User: The target is TsaE, a tRNA threonylcarbamoyladenosine biosynthesis protein from Rhodobacterales, and the binder is a nanobody. The target chain, which may be a single domain of the protein, reads: MANSRTVQFDSPEQTAIYAAKLANNLAAEDIILLNGNVGAGKSYFCRALIQSVLQFEEDIPSPTFTLVQQYDTEIGELWHADLYRLSDPSEVIELGLLDAIESATILIEWPDQITDFLPNSALNINISASGHETRVFHFSWTNKKWDEKLPGHE
The starting nanobody reads: QVQLQESGGGLVQPGGSLTLSCAASGYDELLMRWGWFRQAPGKENEGVAAIRNNGDFTTYADSVKGRFTISRDNAKDTVYLRMNSLKPEDTAIYYCASKYLDPSSPRNRIYWGQGTQVTVSS
Which part of the target does the binder face?

Reply: TsaE helps bacteria make a modified base found in certain tRNAs. The site combines two helical stretches, P12 to N24 and Y44 to V53, with the loop from L54 to D59 and the separate loop residue E74. Small or greasy residues (A16, I17, A20, A48, F56) sit among acids (E13, E57, E58, D59, E74) and a few bases (K21, R47). Numbers run sequentially along each chain, so they are not a standard antibody scheme. The structures and the binding effects discussed here are all calculated; none has been measured.

User: The first round tries P103T in CDR3. What is P103 doing beforehand?

Reply: It rests against Y44, R47 and A48 of the target, and its own backbone hydrogen-bonds to R47. With the substitution, predicted affinity falls sharply, and the starting design remains the incumbent. The model can't place T103 with confidence, so there are no new contacts to read. Threonine is more polar than proline and lacks its rigid ring, which may leave this patch poorly filled.

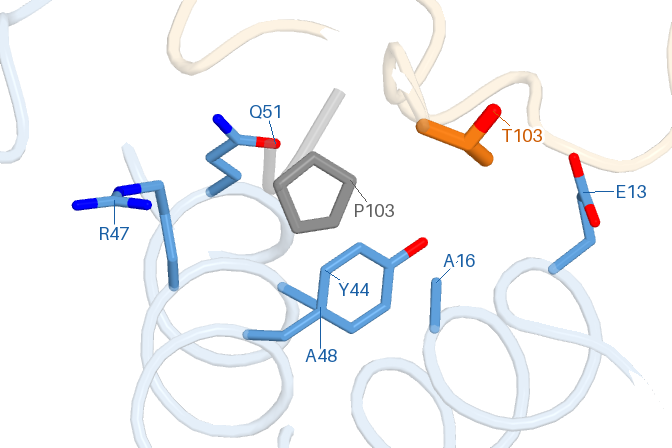
P103T, with the old side chain gray, the new one orange and target residues such as Y44, R47 and A48 blue; the variant is laid onto the earlier design's pose. These views use one predicted model apiece and draw its polar contacts as dashes; the text counts only contacts that most of the models share.

User: Next come two substitutions together, R52Y in CDR2 and P106I in CDR3. What do the old residues touch?

Reply: R52 forms a salt bridge with the target's E74 and a hydrogen bond to N24, while P106 only grazes R47, D59 and I60. The pair is predicted to destabilize the complex severely, so neither change is kept. No trustworthy pose comes back. Tyrosine has no positive charge to offer E74, a plausible cause, though the round can't separate the two changes.

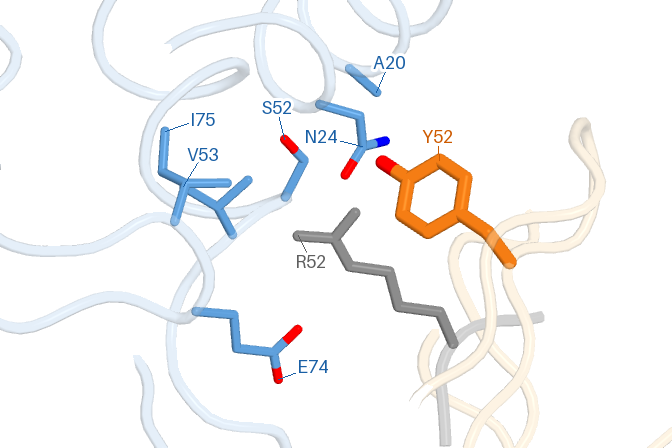
R52Y beside target residues N24, S52 and E74.

User: What about S105D, also in CDR3?

Reply: S105 makes only marginal contact with the target's R47 and Q51. The substitution leaves predicted affinity essentially where it was, and the incumbent keeps its serine. D105 still brushes Q51 and gains nothing firm. With so little contact before or after, there is probably not much here for a new charge to change.

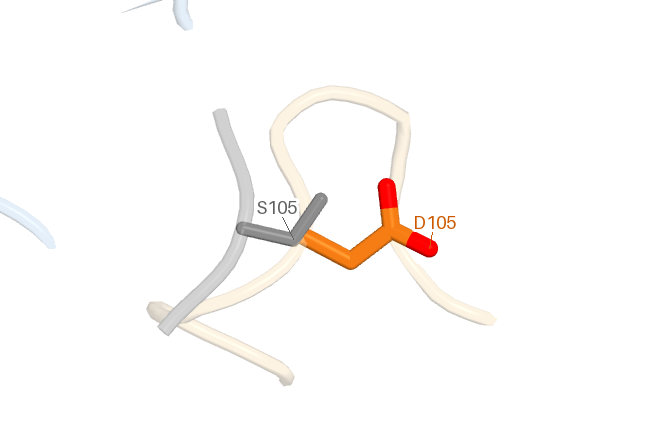
S105D, where no target residue is close enough to be drawn.

User: Then Y100G, in the same loop. Does Y100 hold on to anything?

Reply: Hardly: it has a marginal contact with the target's Q51. Even so, there is a plain predicted loss, and Y100 stays. G100 has no lasting contact, and the damage appears elsewhere: E29 loses I17, M32 loses S52 and F57 loses E74. Glycine is the most flexible residue, so a looser CDR3 may be disturbing its neighbours, but the contacts alone don't prove it.

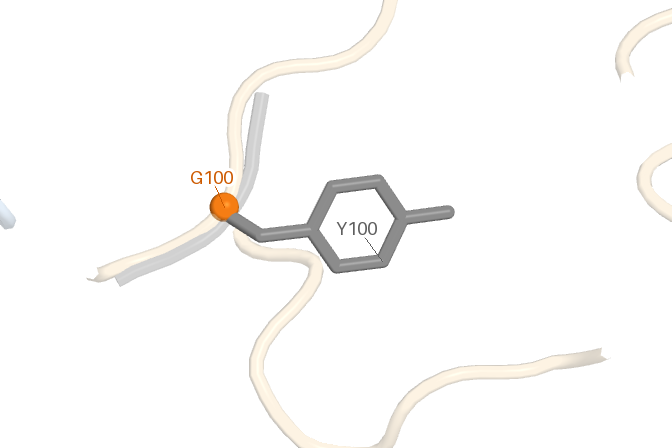
Y100G, where no target residue is close enough to be drawn.

User: The next round pairs E29Y in CDR1 with D102H in CDR3. What is at stake?

Reply: E29 packs against the target's I17, and the backbone of D102 hydrogen-bonds to Q51. Together the substitutions lower predicted affinity clearly, so the incumbent is unchanged. The binder shifts, and neither Y29 nor H102 finds a steady partner. L30 also loses I17, M32 loses A20, and R52 loses its packing on E74. Both changes remove an acidic side chain, but the contacts don't show which one moves the binder.

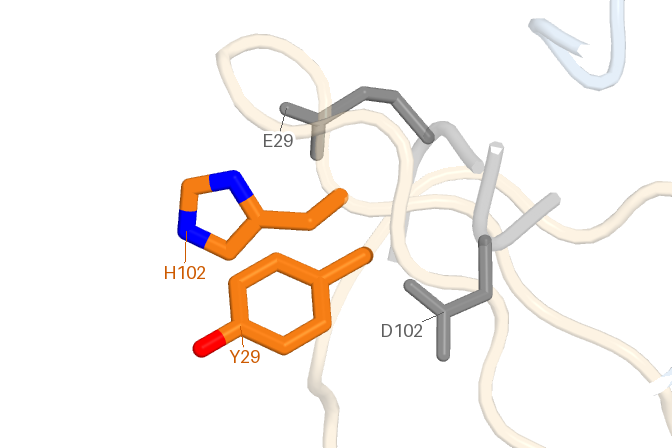
E29Y and D102H, with the old binder laid onto the new pose; no target residue is close enough to be drawn.

User: Back at position 103, P103Y offers a large aromatic ring. Does that cover Y44, R47 and A48 better than proline?

Reply: Not according to the model. The substitution is predicted to destabilize the complex badly, and P103 is retained, along with its packing on those three residues and its backbone bond to R47. Y103 has no reliable placement. Tyrosine is much bulkier than proline, so it may simply not fit the space.

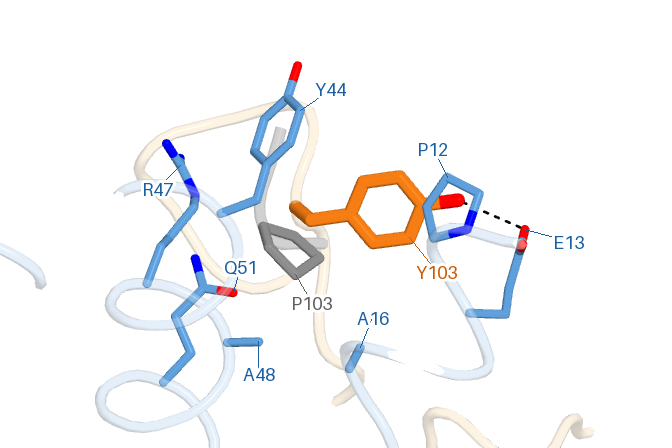
P103Y near target residues E13, Y44, R47 and A48.

User: Now L30H and R52H, one in CDR1 and one in CDR2. What do they replace?

Reply: L30 lies against E13 and I17 of the target, and R52 is the residue bonded to N24 and E74. The double change brings a large predicted loss, and the incumbent stands. Neither histidine can be placed with confidence. Histidine is more polar than leucine and usually less charged than arginine, so either swap could hurt; this round doesn't say how much each contributes.

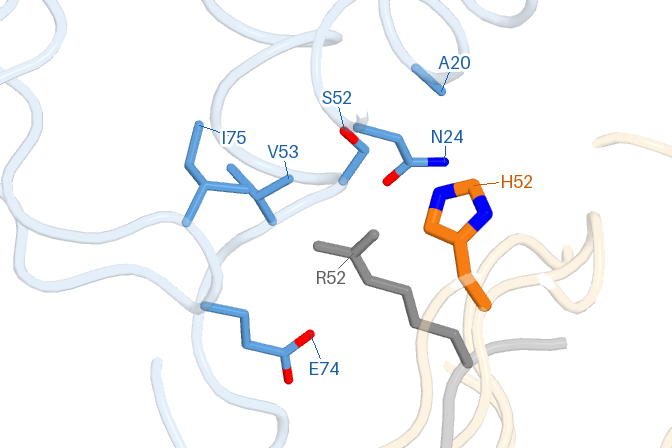
R52H near target residues N24, S52 and E74.

User: Another pair: T59S in CDR2 and P103I in CDR3. Isoleucine is at least greasy, like proline.

Reply: It is, and T59 has no steady target contact to lose, whereas P103 has its packing on Y44, R47 and A48. Predicted affinity still drops steeply, and both original residues stay. The model finds no dependable pose. Threonine, tyrosine and isoleucine differ in size and polarity, but all lack proline's rigid ring, so that rigidity may be what counts. T59S can't be formally cleared, since it came along with P103I.

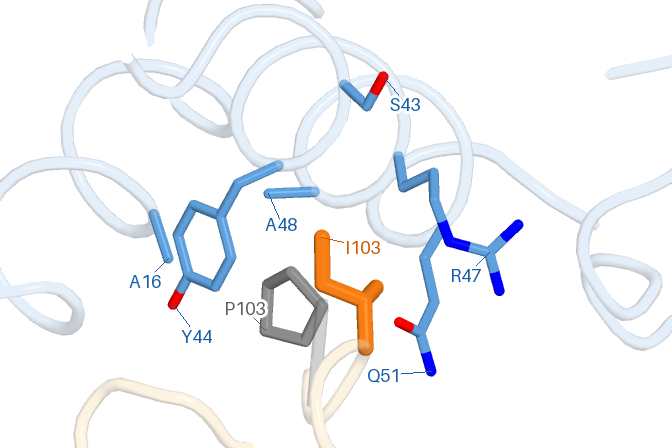
P103I near target residues A16, Y44, R47 and A48.

User: In CDR1, the next round makes M32N and R33Y together. What do M32 and R33 contribute?

Reply: M32 packs on the target's A20 and S52. R33 forms a salt bridge with E74, and its side chain hydrogen-bonds to the backbone of S52 and L54. The pair is predicted to weaken binding, so the incumbent holds. Y33 does make contacts, packing on L54, Q55, F56 and E74 and hydrogen-bonding to E74, and K99 gains bonds to the backbone of Q51 and L54. Against that, N32 keeps S52 but loses A20, L30 loses I17 and L101 loses A16. Polar asparagine is probably a poor match for A20, though the two effects can't be split.

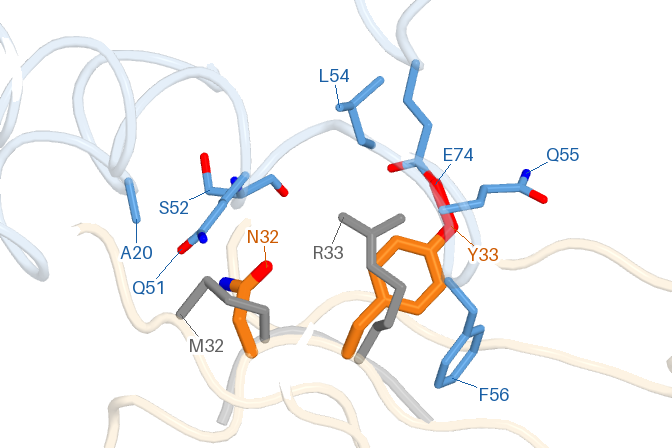
R33Y and M32N near target residues A20, S52, F56 and E74.

User: The following round combines W34L in CDR1 with P106V in CDR3. Is either residue important to the interface?

Reply: Not visibly: W34 has no steady target contact, and P106 only skims R47, D59 and I60. Yet predicted affinity rises clearly, and the design carrying both L34 and V106 becomes the incumbent. V106 now packs on Y44, R47 and A48, while L34 still touches nothing on the target. E29 gains a salt bridge with K21, L30 reaches A16 and R33 packs on E74. Some contacts go: R52 no longer packs on E74, and L101 leaves A16 and S52. Valine's nonpolar side chain suits the new patch, but the credit belongs to the pair, since neither was tried alone.

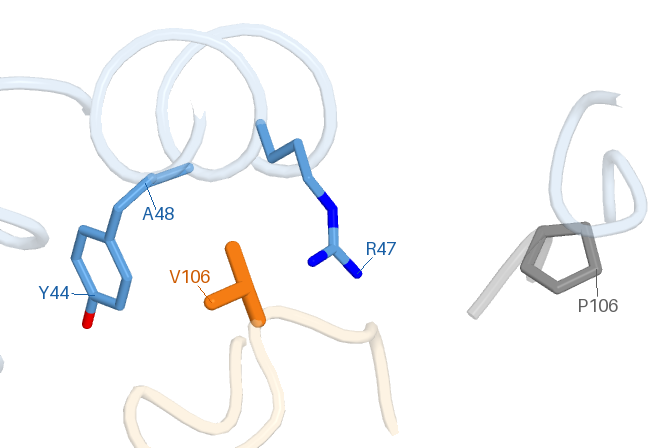
P106V near target residues Y44, R47 and A48, with the old binder laid onto the new pose.

User: On that new incumbent, E29N is the next substitution. What does E29 have now?

Reply: It packs on the target's I17 and pairs its negative charge with K21. Changing it is predicted to destabilize the complex strongly, so E29 remains. There is no confident placement for N29. Asparagine is close to glutamate in character but shorter and uncharged, so the lost attraction to K21 is a likely part of the cause.

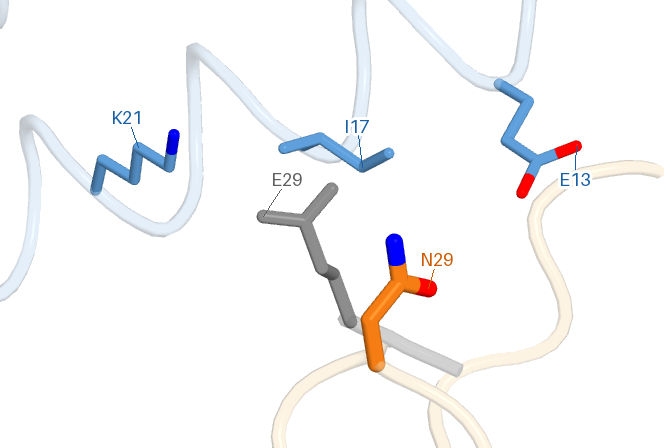
E29N near target residues E13, I17 and K21.

User: R52L puts a greasy side chain at position 52, with no second change this time. What happens?

Reply: The arginine it replaces packs on and hydrogen-bonds to the target's N24 and forms a salt bridge with E74. The result is a severe predicted loss, and R52 is kept. The model offers no reliable pose for L52. Leucine can neither hydrogen-bond nor carry charge, which probably leaves N24 and E74 without a partner. Because the change is made alone, this loss belongs to position 52.

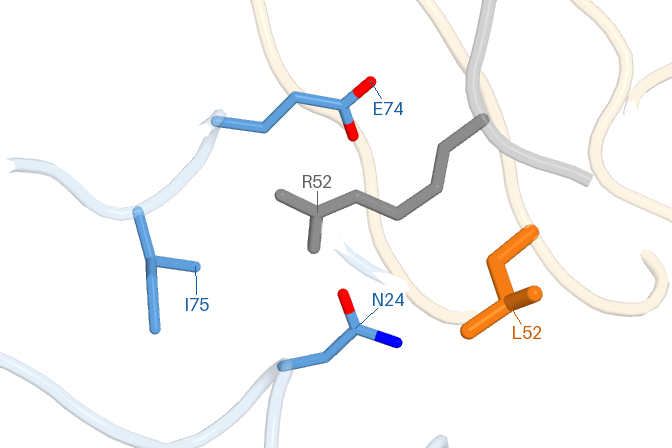
R52L near target residues N24 and E74.

User: And K99Y in CDR3?

Reply: K99 lies on the target's F56, and its side chain hydrogen-bonds to the backbone of Q51 and L54. Swapping it lowers predicted affinity plainly, and the lysine stays in the incumbent. The binder settles in a different pose, with Y99 packing on V68, away from the original site. Tyrosine could stack on an aromatic residue such as F56, but it lacks lysine's long charged chain, which may be what helps hold the original pose.

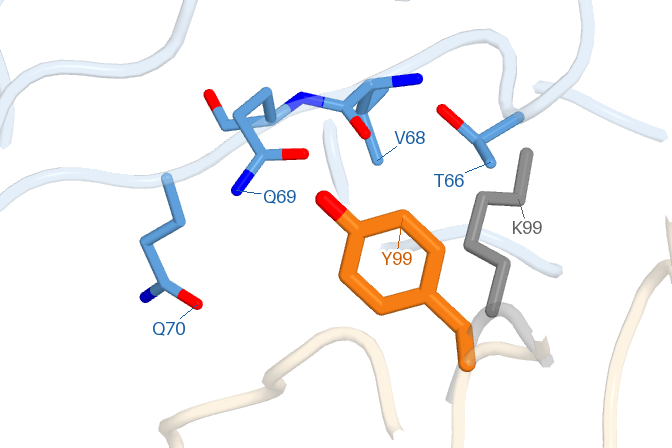
K99Y near target residues T66, V68, Q69 and Q70, with the old binder laid onto the new pose.

User: The next round returns to CDR1 with L30P. Is a nonpolar replacement safe there?

Reply: L30 packs on the target's A16 and I17, so the question is fair. The model's answer is a large predicted loss, and L30 stays. P30 can't be placed with confidence. Since proline is nonpolar too, polarity is unlikely to be the problem; its rigid backbone and different shape may be.

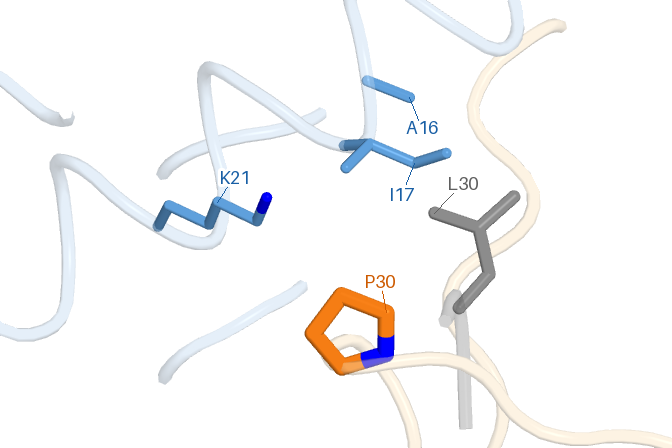
L30P near target residues A16, I17 and K21, with the variant laid onto the earlier design's pose.

User: Now R33H and S105G together. What do they put at risk?

Reply: Mostly R33's contacts: packing on F56 and E74, a salt bridge with E74 and a side-chain bond to the backbone of S52. S105 barely meets R47. Predicted affinity collapses, and neither substitution is adopted. No confident pose survives to show why. Histidine is polar yet often uncharged, so it may serve neither E74 nor F56 well, but the added glycine could share the blame.

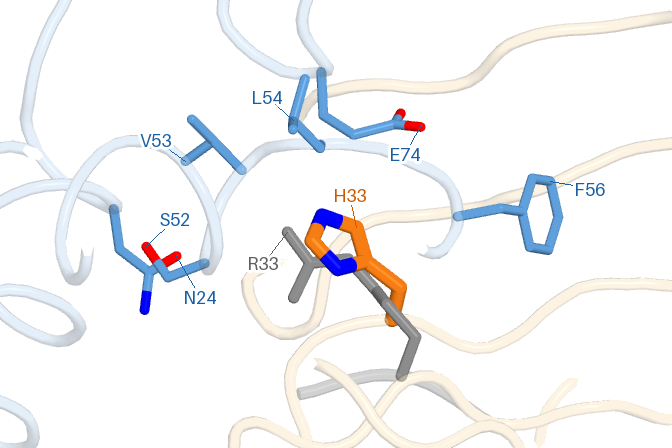
R33H near target residues S52, F56 and E74.

User: R33M then drops the charge at that position altogether. Doesn't that throw away the bond to E74?

Reply: It does remove R33's salt bridge with E74 and its bond to the backbone of S52. Even so, the substitution is predicted to stabilize the complex clearly, and M33 joins L34 and V106 in the new incumbent. M33 still packs on F56 and E74. R52 picks up a bond to the backbone of S52, though it stops packing on N24, and K99 forms a salt bridge with E74. With R52 and K99 both serving E74, a third positive charge is perhaps unnecessary, and nonpolar methionine suits F56.

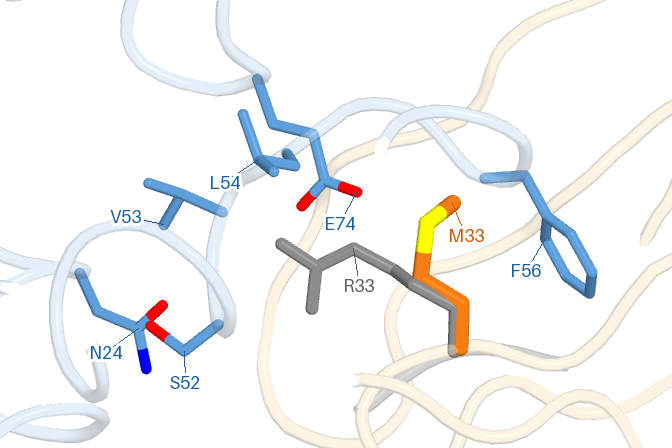
R33M near target residues S52, F56 and E74.

User: With M33 in place, L30Q is tried in CDR1. Does it hold?

Reply: No. L30 packs on the target's A16 and I17, and replacing it sends predicted affinity down steeply, so the leucine stays. Q30 has no trustworthy placement. Glutamine is polar, which probably suits these two nonpolar neighbours badly.

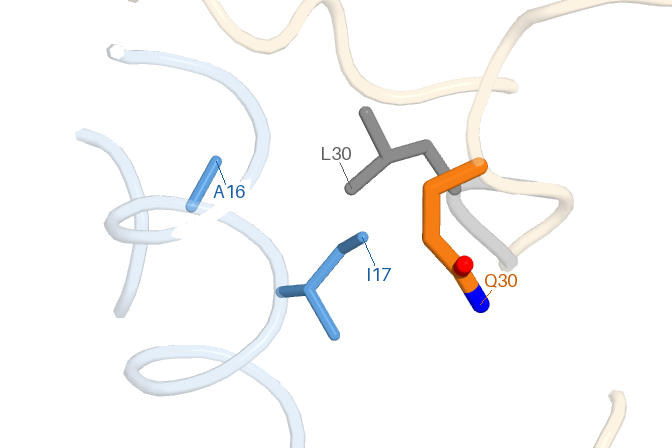
L30Q near target residues A16 and I17, with the variant laid onto the earlier design's pose.

User: So which design finishes on top, and how does it compare with the start?

Reply: The best is the one carrying R33M, W34L and P106V, with a large predicted gain over the starting nanobody. The model is only moderately confident in its interface, and whether it really binds is unknown.
The final sequence reads: QVQLQESGGGLVQPGGSLTLSCAASGYDELLMMLGWFRQAPGKENEGVAAIRNNGDFTTYADSVKGRFTISRDNAKDTVYLRMNSLKPEDTAIYYCASKYLDPSSVRNRIYWGQGTQVTVSS

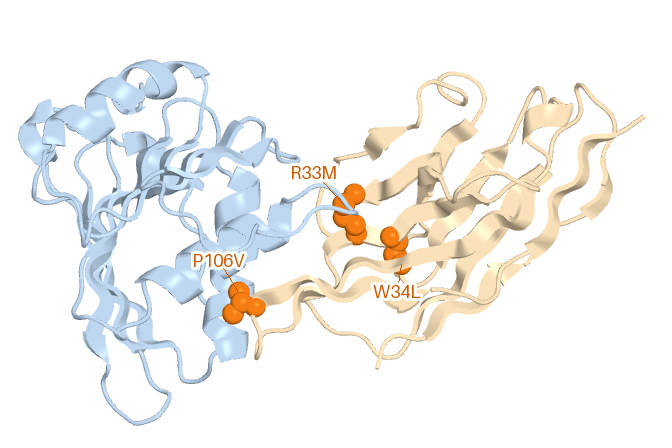
The whole final complex, with the target pale blue, the binder pale orange and the side chains that differ from the start shown as orange spheres.

User: What does this target want from a binder, then?

Reply: The predictions favor a nonpolar CDR1 contact on the first helix. L30 meets A16 and I17, and proline and glutamine each fail there alone, as does histidine alongside R52H. Next to it, an acid at 29 suits K21: asparagine fails alone, and tyrosine loses in a pair.

For E74, they favor positive charge from R52, which also bonds to N24. Leucine alone is costly there, and tyrosine and histidine fail in pairs. K99 adds a second charge while lying on F56, and tyrosine in its place moves the binder. Position 33 does better with nonpolar methionine than with arginine; tyrosine and histidine lose there, but only in company.

In CDR3, proline is favored at 103 over threonine and tyrosine, and over isoleucine in a pair. Valine at 106 covers Y44, R47 and A48, though its gain is shared with W34L. Y100 is better kept than turned to glycine, despite its scant contact, while S105 tolerates aspartate. R107 pairs with the target's D59 in the final model, but no substitution tests it.

What the predictions advise against is removing charge from 29, 52 or 99, putting polar groups against A16 and I17, and replacing P103.